# An antibody interface on the PLC delta-4 PH domain

The target is the PH domain of 1-phosphatidylinositol 4,5-bisphosphate phosphodiesterase delta-4 from Xenopus laevis. The site is a stretch of beta strand with its neighbouring loops and helices, and the binder is an antibody Fv.

Target sequence: QLMQAGSPMRKVKSRSWKKQRYFKLQEDCMTIWYNSKKTGNTKSTFSISDIETVREGHQSEVLQSIAEEFKPELCFTIVFHGRRANLDLVANTPEEAQCWIQGLEKLIE

Starting Fv: VH: QVQLQQWGAGLLKPSETLSLTCAVYGGSFSGYLWSWIRQPPGKGLEWIGEIYSTGRTNYNPSLKSRVTMSVDTSKNQFSLKVSSVTAADTAVYFCARLDFSKEYSEVWGKGTTVTVSS VL: QSVLTQPPSASGTPGQRVSISCSGSSSNDFSRNVWWYQQLPGTAPKLLIFDNKHRPSGVPDRFSGSKSGTSASLAISGLRSEDEADYYCAAREGGGGFRVFGTGTKVTVL

Predicted starting complex, target first:
Amino acid sequence: QLMQAGSPMRKVKSRSWKKQRYFKLQEDCMTIWYNSKKTGNTKSTFSISDIETVREGHQSEVLQSIAEEFKPELCFTIVFHGRRANLDLVANTPEEAQCWIQGLEKLIE
Amino acid sequence: QVQLQQWGAGLLKPSETLSLTCAVYGGSFSGYLWSWIRQPPGKGLEWIGEIYSTGRTNYNPSLKSRVTMSVDTSKNQFSLKVSSVTAADTAVYFCARLDFSKEYSEVWGKGTTVTVSS
Amino acid sequence: QSVLTQPPSASGTPGQRVSISCSGSSSNDFSRNVWWYQQLPGTAPKLLIFDNKHRPSGVPDRFSGSKSGTSASLAISGLRSEDEADYYCAAREGGGGFRVFGTGTKVTVL
């Protein structure tokens, strides 16, 4: 499955902060790993159970700020439960975005 | 409390250009998505388009050739123009502010009735 | 252009539960995020549900949204006379394209 092989996607925090990261669903199908910095060994994880919902397209203030650079079909937002900040992402292709969106929605169920 | 007030000519003849303006009071203008929606008498809602605070637009494909939206950030206003109107453009027109924060929210104007004479 | 289909009407007596469906013709026609709106006679629409099931602040919890596959549903439990209104679903066409409203459902309280 593409999510288990991993995908390079841009993590976006602002108009001026867009960093490519590698996102991978772990073998347990419950944990997503990504590198939190371009260099070094820092990594981050989150559980499928942490995800409240997935929003397609430019459905965050952050993604709206870059809407002229990236088409909506490349963009999605992972909204977490509680106070954890959204994860705004830009995939390399619309097909990869849809795979992650659909895959995450199935796993949340 | 954020309010949207809208205005523009309510009676048009065929082939004229519909022009409506929406102003934001009691809240900020930047950082939101702005939209126009219409509702013909006795019919459902139809999305016309949206404009980002950056000026980028996204229009309903069935109307795209006749629609122009714009923002005036110095006045906290956004506008709709629909060219070459016909009786089919008779509707109540609403403006709306869309806030795609974690807790999504919307603010709607009260509507402006536009009638295109036959 | 793809259509979000709703039943044209629904009715119930006070206290009953009324459900309204919303579906597209194909699973790929619309994004997975669904909005629901209430429109009282002579007024602007009011947001009831966003992201399929979440209520904005101030919306009573007797309004609930759900989604299964390509079909979404709004439920009104404990039906009250003030719930008599038109109800619309909405979703974006394609992966985040333009927003499309459903065909609308008139709810009557008997």

All structures and effects on binding here are a prediction model's best guesses, not measurements. Numbering runs sequentially along each chain, without an antibody scheme. Binder residues are marked heavy-chain or light-chain, and the parent is the best design so far.

## The heavy-chain loops and the light-chain rim

The heavy-chain Y104I replacement seems to hurt predicted binding badly. This CDR-H3 tyrosine only grazes target R55, yet with isoleucine the Fv has no dependable placement. So slight a contact does not explain the loss; the ring may support the loop's shape.

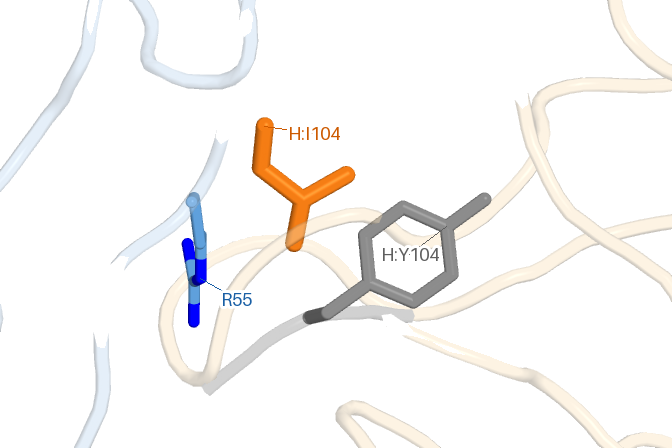
Heavy-chain Y104I laid onto the parent's pose near target R55, with the old side chain gray, the new one orange and target residues blue. Each close-up shows one of several predicted models, with close polar atoms joined by dashes; a bond that most other predictions lack is treated as absent in the text.

The binder with heavy-chain Y32Q/S101E and light-chain S31Y is predicted to underperform the parent. Originally, heavy-chain Y32 brushes target Q64, heavy-chain S101 makes a backbone hydrogen bond to target R55, and light-chain S31 rests against target E56. The variant's pose is uncertain. Enlarging both serines could crowd the strand, but no single replacement can be blamed.

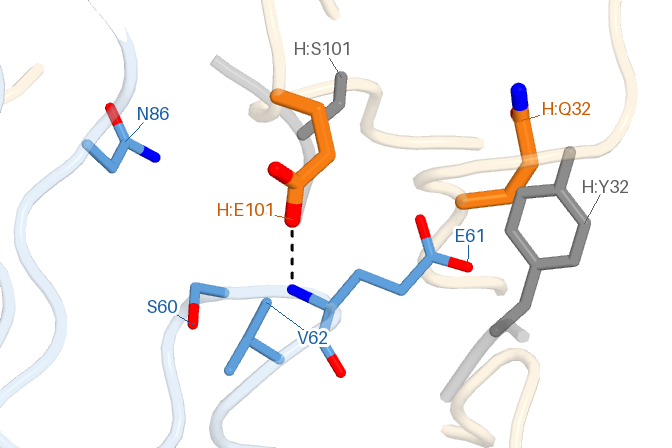
Heavy-chain Y32Q/S101E with target S60, E61, V62 and N86.

In the variant with heavy-chain T54S/R56Y and light-chain G95F, modelled recognition of the target is better. In CDR-H2, heavy-chain position 54 trades glancing contacts with target R15 and E68 for one with Q64, while heavy-chain Y56 covers target A67 and E68, where arginine lay against A67 alone. In CDR-L3, light-chain F95 settles against target E73 and Q98, a region the glycine only skimmed. Light-chain R32 also gains a salt bridge to target E56 and a hydrogen bond to Q98. The new rings plausibly bury more helix surface, though their contributions are not separated here. All three replacements carry forward.

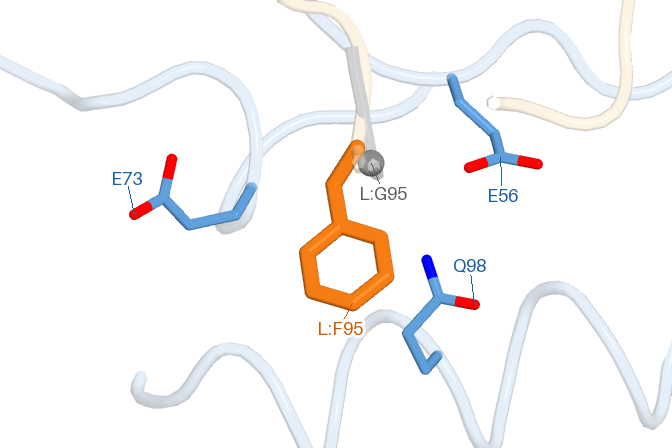
Light-chain G95F with target E56, E73 and Q98.

Carrying heavy-chain Y104I, this new parent is expected to attach far less firmly. The tyrosine again has only a marginal contact with target R55, and the variant again lacks a reliable pose. The added contacts elsewhere apparently cannot compensate.

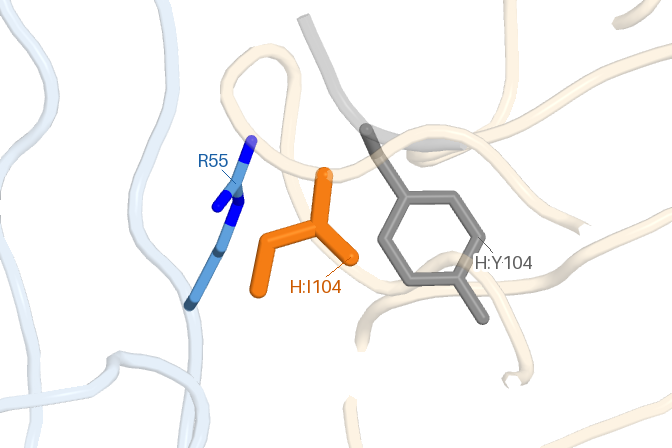
Heavy-chain Y104I laid onto the parent's pose beside target R55.

Judged against the parent, heavy-chain Y56R/Y104I with light-chain G94R confers greatly diminished predicted binding. The heavy chain gives up its ring against target A67 and E68, while the light-chain glycine had no steady contact to lose. No clear pose emerges. Heavy-chain Y104I is damaging enough alone that this says little about its companions.

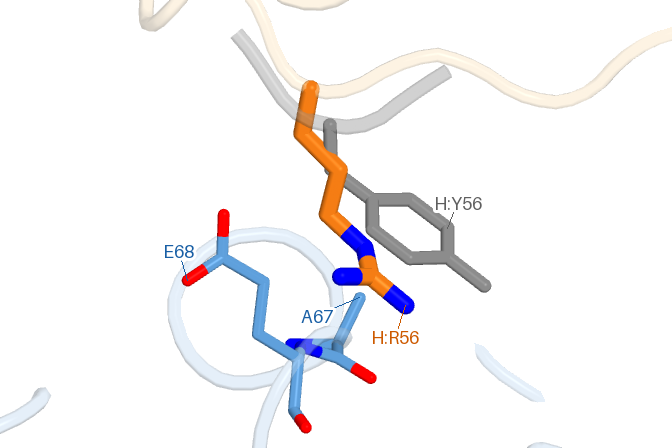
Heavy-chain Y56R laid onto the parent's pose, with target A67 and E68.

Should the binder carry heavy-chain Y56R/Y104I and light-chain F95G, its computed affinity falls steeply. Both the heavy-chain ring against target A67 and E68 and the light-chain ring against target E73 and Q98 are gone, and the Fv cannot be placed reliably. Heavy-chain Y104I again obscures what the other replacements cost.

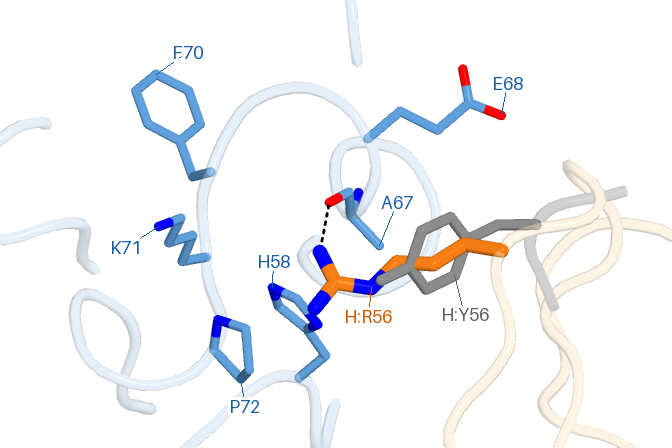
Heavy-chain Y56R among target H58, A67, E68, F70, K71 and P72.

On its own, heavy-chain Y56R seems to hurt modelled binding. Arginine keeps the contact with target A67 but loses E68, despite their complementary charges. This isolates a benefit of the tyrosine, and I infer that the helix is better served by a flat ring than by a flexible, charged side chain.

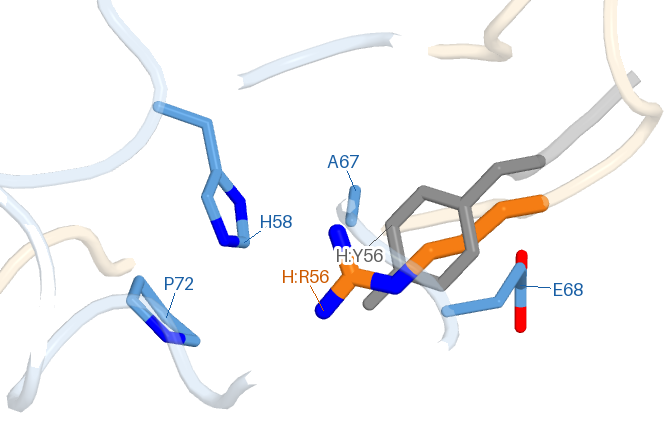
Heavy-chain Y56R with target H58, A67, E68 and P72.

## Along the central strand and its adjoining loop

The binder with light-chain R92T is predicted to fall far short of the parent. This CDR-L3 arginine just reaches target Q59, and with threonine the docking becomes uncertain. The contacts offer little explanation, though a short, branched side chain might disturb how the neighbouring loops fit together.

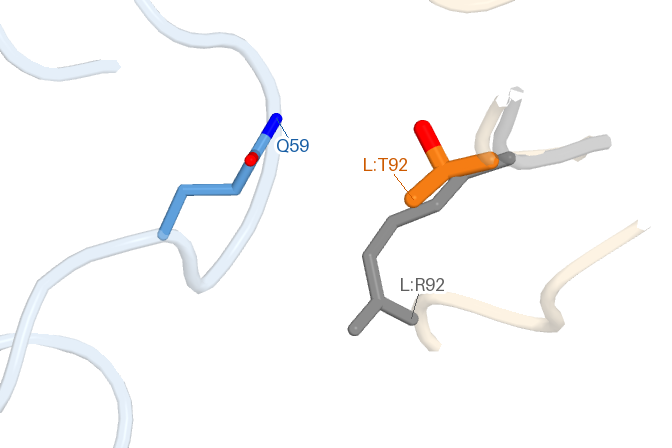
Light-chain R92T laid onto the parent's pose near target Q59.

In the light-chain D51Q variant, predicted recognition is much poorer. The CDR-L2 aspartate lies against target T53 and R55 and forms a salt bridge with the arginine. Glutamine is longer and neutral, and gives no trustworthy pose. Losing a close charge partner for target R55 is the likely cost.

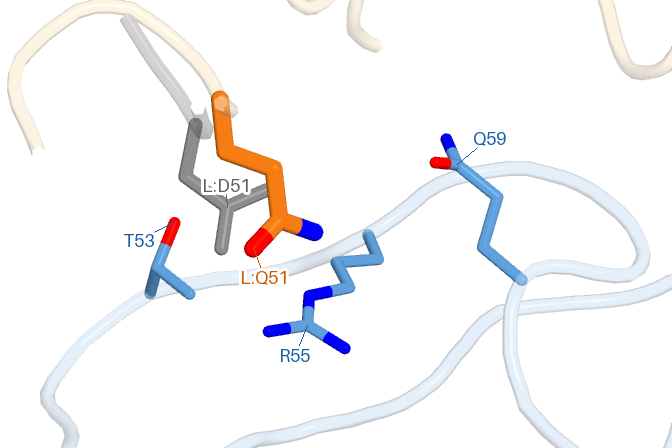
Light-chain D51Q laid onto the parent's pose, with target T53, R55 and Q59.

Carrying heavy-chain Y52S, the binder is expected to hold on much less firmly. In the parent, this CDR-H2 tyrosine hydrogen-bonds to target H58 and lies across H58, Q64 and A67. Serine keeps a hydroxyl but presumably lacks the reach and surface to do either job, and the complex is left poorly defined.

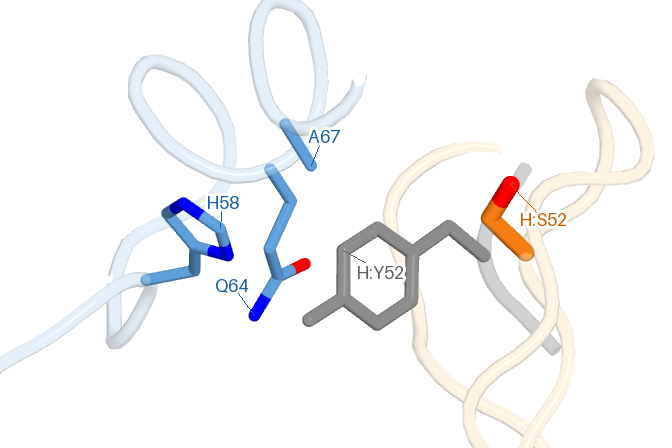
Heavy-chain Y52S laid onto the parent's pose, with target H58, Q64 and A67.

Against the parent, heavy-chain K102G with light-chain N33R/G96S confers sharply diminished computed binding. Heavy-chain K102 makes a backbone hydrogen bond to target R55 and also bonds to the main chain of F80, G82 and R84. Light-chain N33, in CDR-L1, bonds to the backbone of target V54 and E56 and to Q59, while light-chain G96 only brushes target G57 and P72. The variant has no settled pose, perhaps because two polar networks are disrupted together, but the effects cannot be separated.

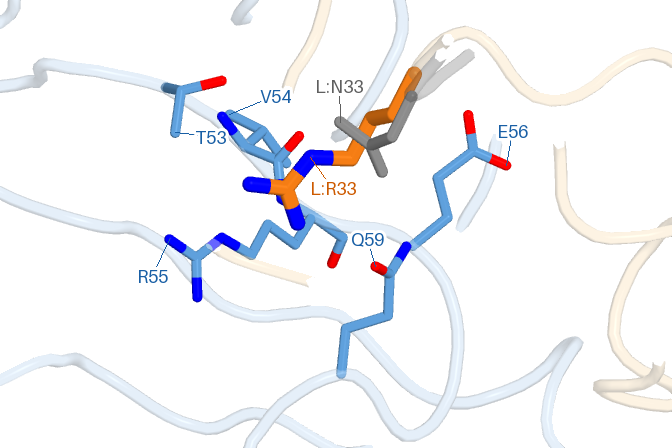
Light-chain N33R laid onto the parent's pose, with target T53, V54, R55, E56 and Q59.

Should the binder carry light-chain N33D alone, its predicted affinity drops heavily. Aspartate is nearly the same shape as asparagine and might seem a good neighbour for target R55, yet no convincing pose results. It cannot donate the amide's hydrogen bonds, and it would bring negative charge close to backbone carbonyls and target E56. The strand probably needs a neutral group that both donates and accepts.

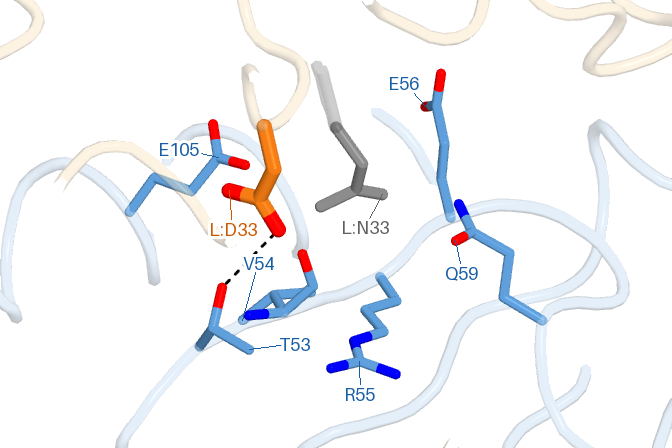
Light-chain N33D with target T53, V54, R55, E56, Q59 and E105.

The heavy-chain Y52V replacement seems to hurt predicted binding, though less than serine does. Valine still touches target Q64 but loses H58 and A67. The effect spreads: heavy-chain K102 loses its backbone bond to target R55, and light-chain N33 its bonds to target E56 and Q59, although light-chain R92 now leans on that glutamine. Nonpolar bulk appears to replace only part of the tyrosine's role.

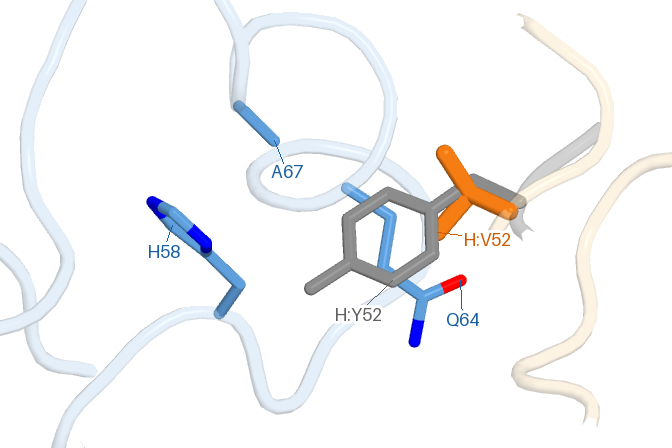
Heavy-chain Y52V with target H58, Q64 and A67.

## The light-chain loops beside the acidic patch

The binder with light-chain S31D is predicted to underperform the parent by a wide margin. This CDR-L1 serine sits against target E56, with E105 in the vicinity. Aspartate leaves the placement unresolved, and repulsion between carboxylates is a reasonable explanation, possibly compounded by its greater size.

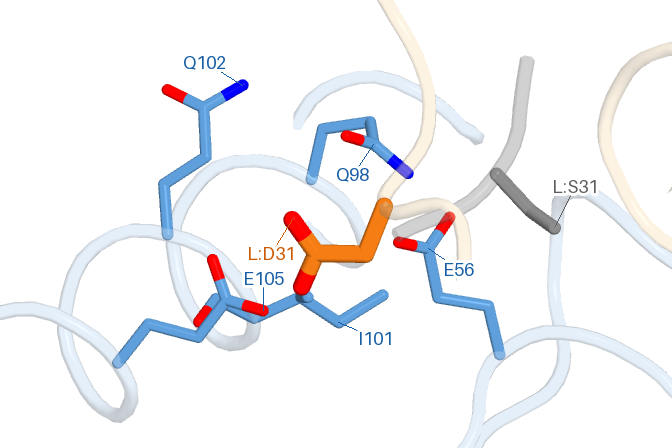
Light-chain S31D laid onto the parent's pose, with target E56, Q98, I101, Q102 and E105.

In the light-chain G96E variant, modelled recognition is poorer. Glycine skims target G57 and P72, and glutamate retains only the faint contact with P72. Meanwhile, light-chain R32 loses its hydrogen bond to target Q98, and light-chain N33 loses its contact with target R55 and its bond to the E56 backbone. Added charge or reduced flexibility in CDR-L3 may shift the adjacent CDR-L1.

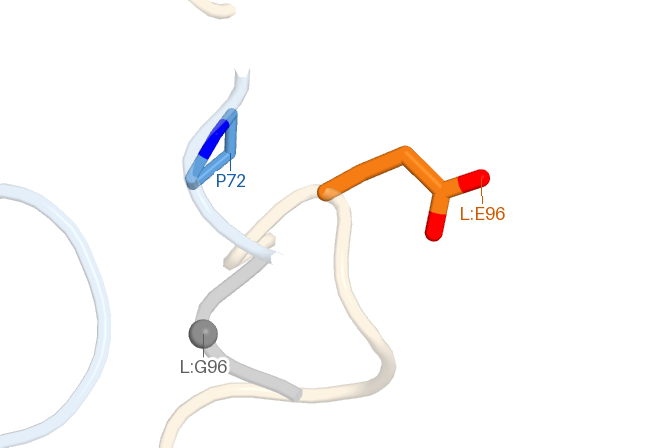
Light-chain G96E near target P72, with the parent laid onto the variant's pose.

Carrying light-chain G94R, the binder is expected to attach far more firmly. Where glycine made no lasting contact, arginine lies against target Q98, and light-chain F95 exchanges Q98 for target P94 while keeping E73. Light-chain R32 gives up its salt bridge to target E56 and its hydrogen bond to Q98, so the contacts are redistributed. The long side chain may cover the helix better, and its charge may suit the acidic surroundings. This variant becomes the parent; any benefit of the arginine was evidently masked when it came with heavy-chain Y56R/Y104I.

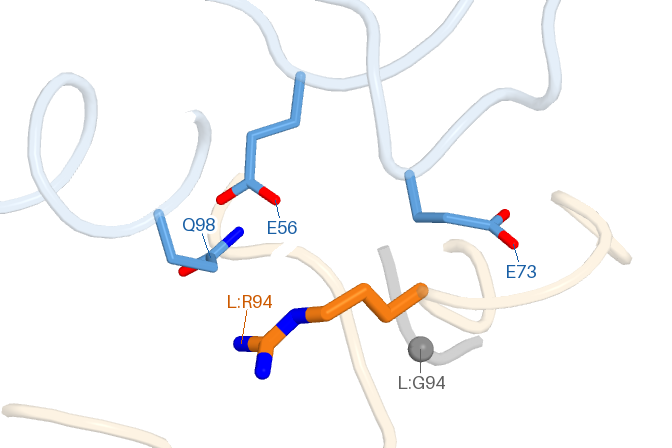
Light-chain G94R with target E56, E73 and Q98.

Judged against this parent, heavy-chain L33Y/Y56A with light-chain N33D confers much weaker predicted binding. Heavy-chain L33, in CDR-H1, only grazes target Q64; heavy-chain Y56A removes the ring against target A67 and E68; and light-chain N33D removes the amide that bonds to the strand. The pose is unreliable. Light-chain N33D could suffice to explain this, so heavy-chain L33Y cannot be judged.

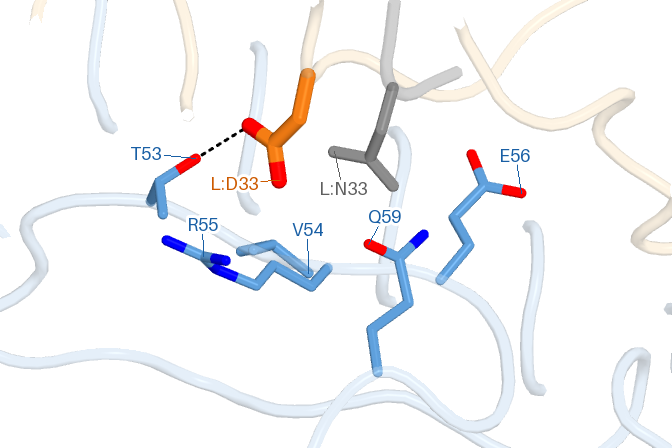
Light-chain N33D with target T53, V54, R55, E56 and Q59.

## The interface as a whole

The best design carries heavy-chain T54S/R56Y and light-chain G94R/G95F. Its predicted binding is far better than that of the starting Fv, and its interface is modelled with confidence.

Final Fv: VH: QVQLQQWGAGLLKPSETLSLTCAVYGGSFSGYLWSWIRQPPGKGLEWIGEIYSSGYTNYNPSLKSRVTMSVDTSKNQFSLKVSSVTAADTAVYFCARLDFSKEYSEVWGKGTTVTVSS VL: QSVLTQPPSASGTPGQRVSISCSGSSSNDFSRNVWWYQQLPGTAPKLLIFDNKHRPSGVPDRFSGSKSGTSASLAISGLRSEDEADYYCAARERFGGFRVFGTGTKVTVL

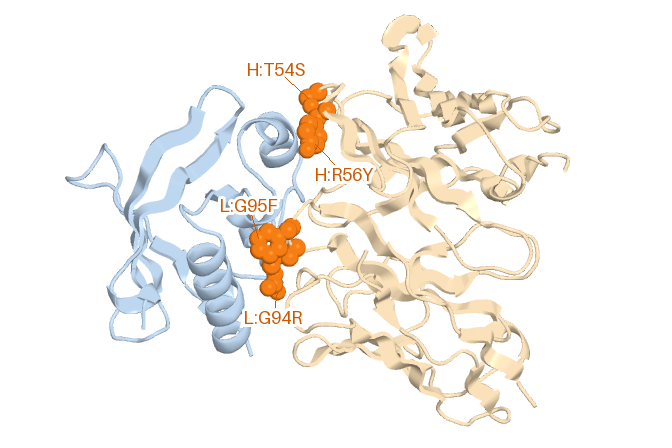
The final complex, with the target pale blue, the binder pale orange and side chains that differ from the start as orange spheres.

The predictions favor a precise polar centre along target residues 53 to 59: an amide at light-chain 33 for the strand's backbone, a carboxylate at light-chain 51 for target R55, and a small, neutral residue at light-chain 31. Heavy-chain F100, S101 and K102 supply backbone hydrogen bonds, and light-chain R32 pairs with target E105, though none of these is tested alone.

Around that centre, they favor large side chains against the helices: tyrosines at heavy-chain 52 and 56, and arginine at light-chain 94. Light-chain F95 adds contact, but neither it nor heavy-chain S54 has an isolated benefit. They disfavor acidic residues at light-chain 31, 33 and 96, smaller residues at heavy-chain 52, and short, branched replacements for heavy-chain Y104 or light-chain R92, both of which matter more than their faint target contacts suggest.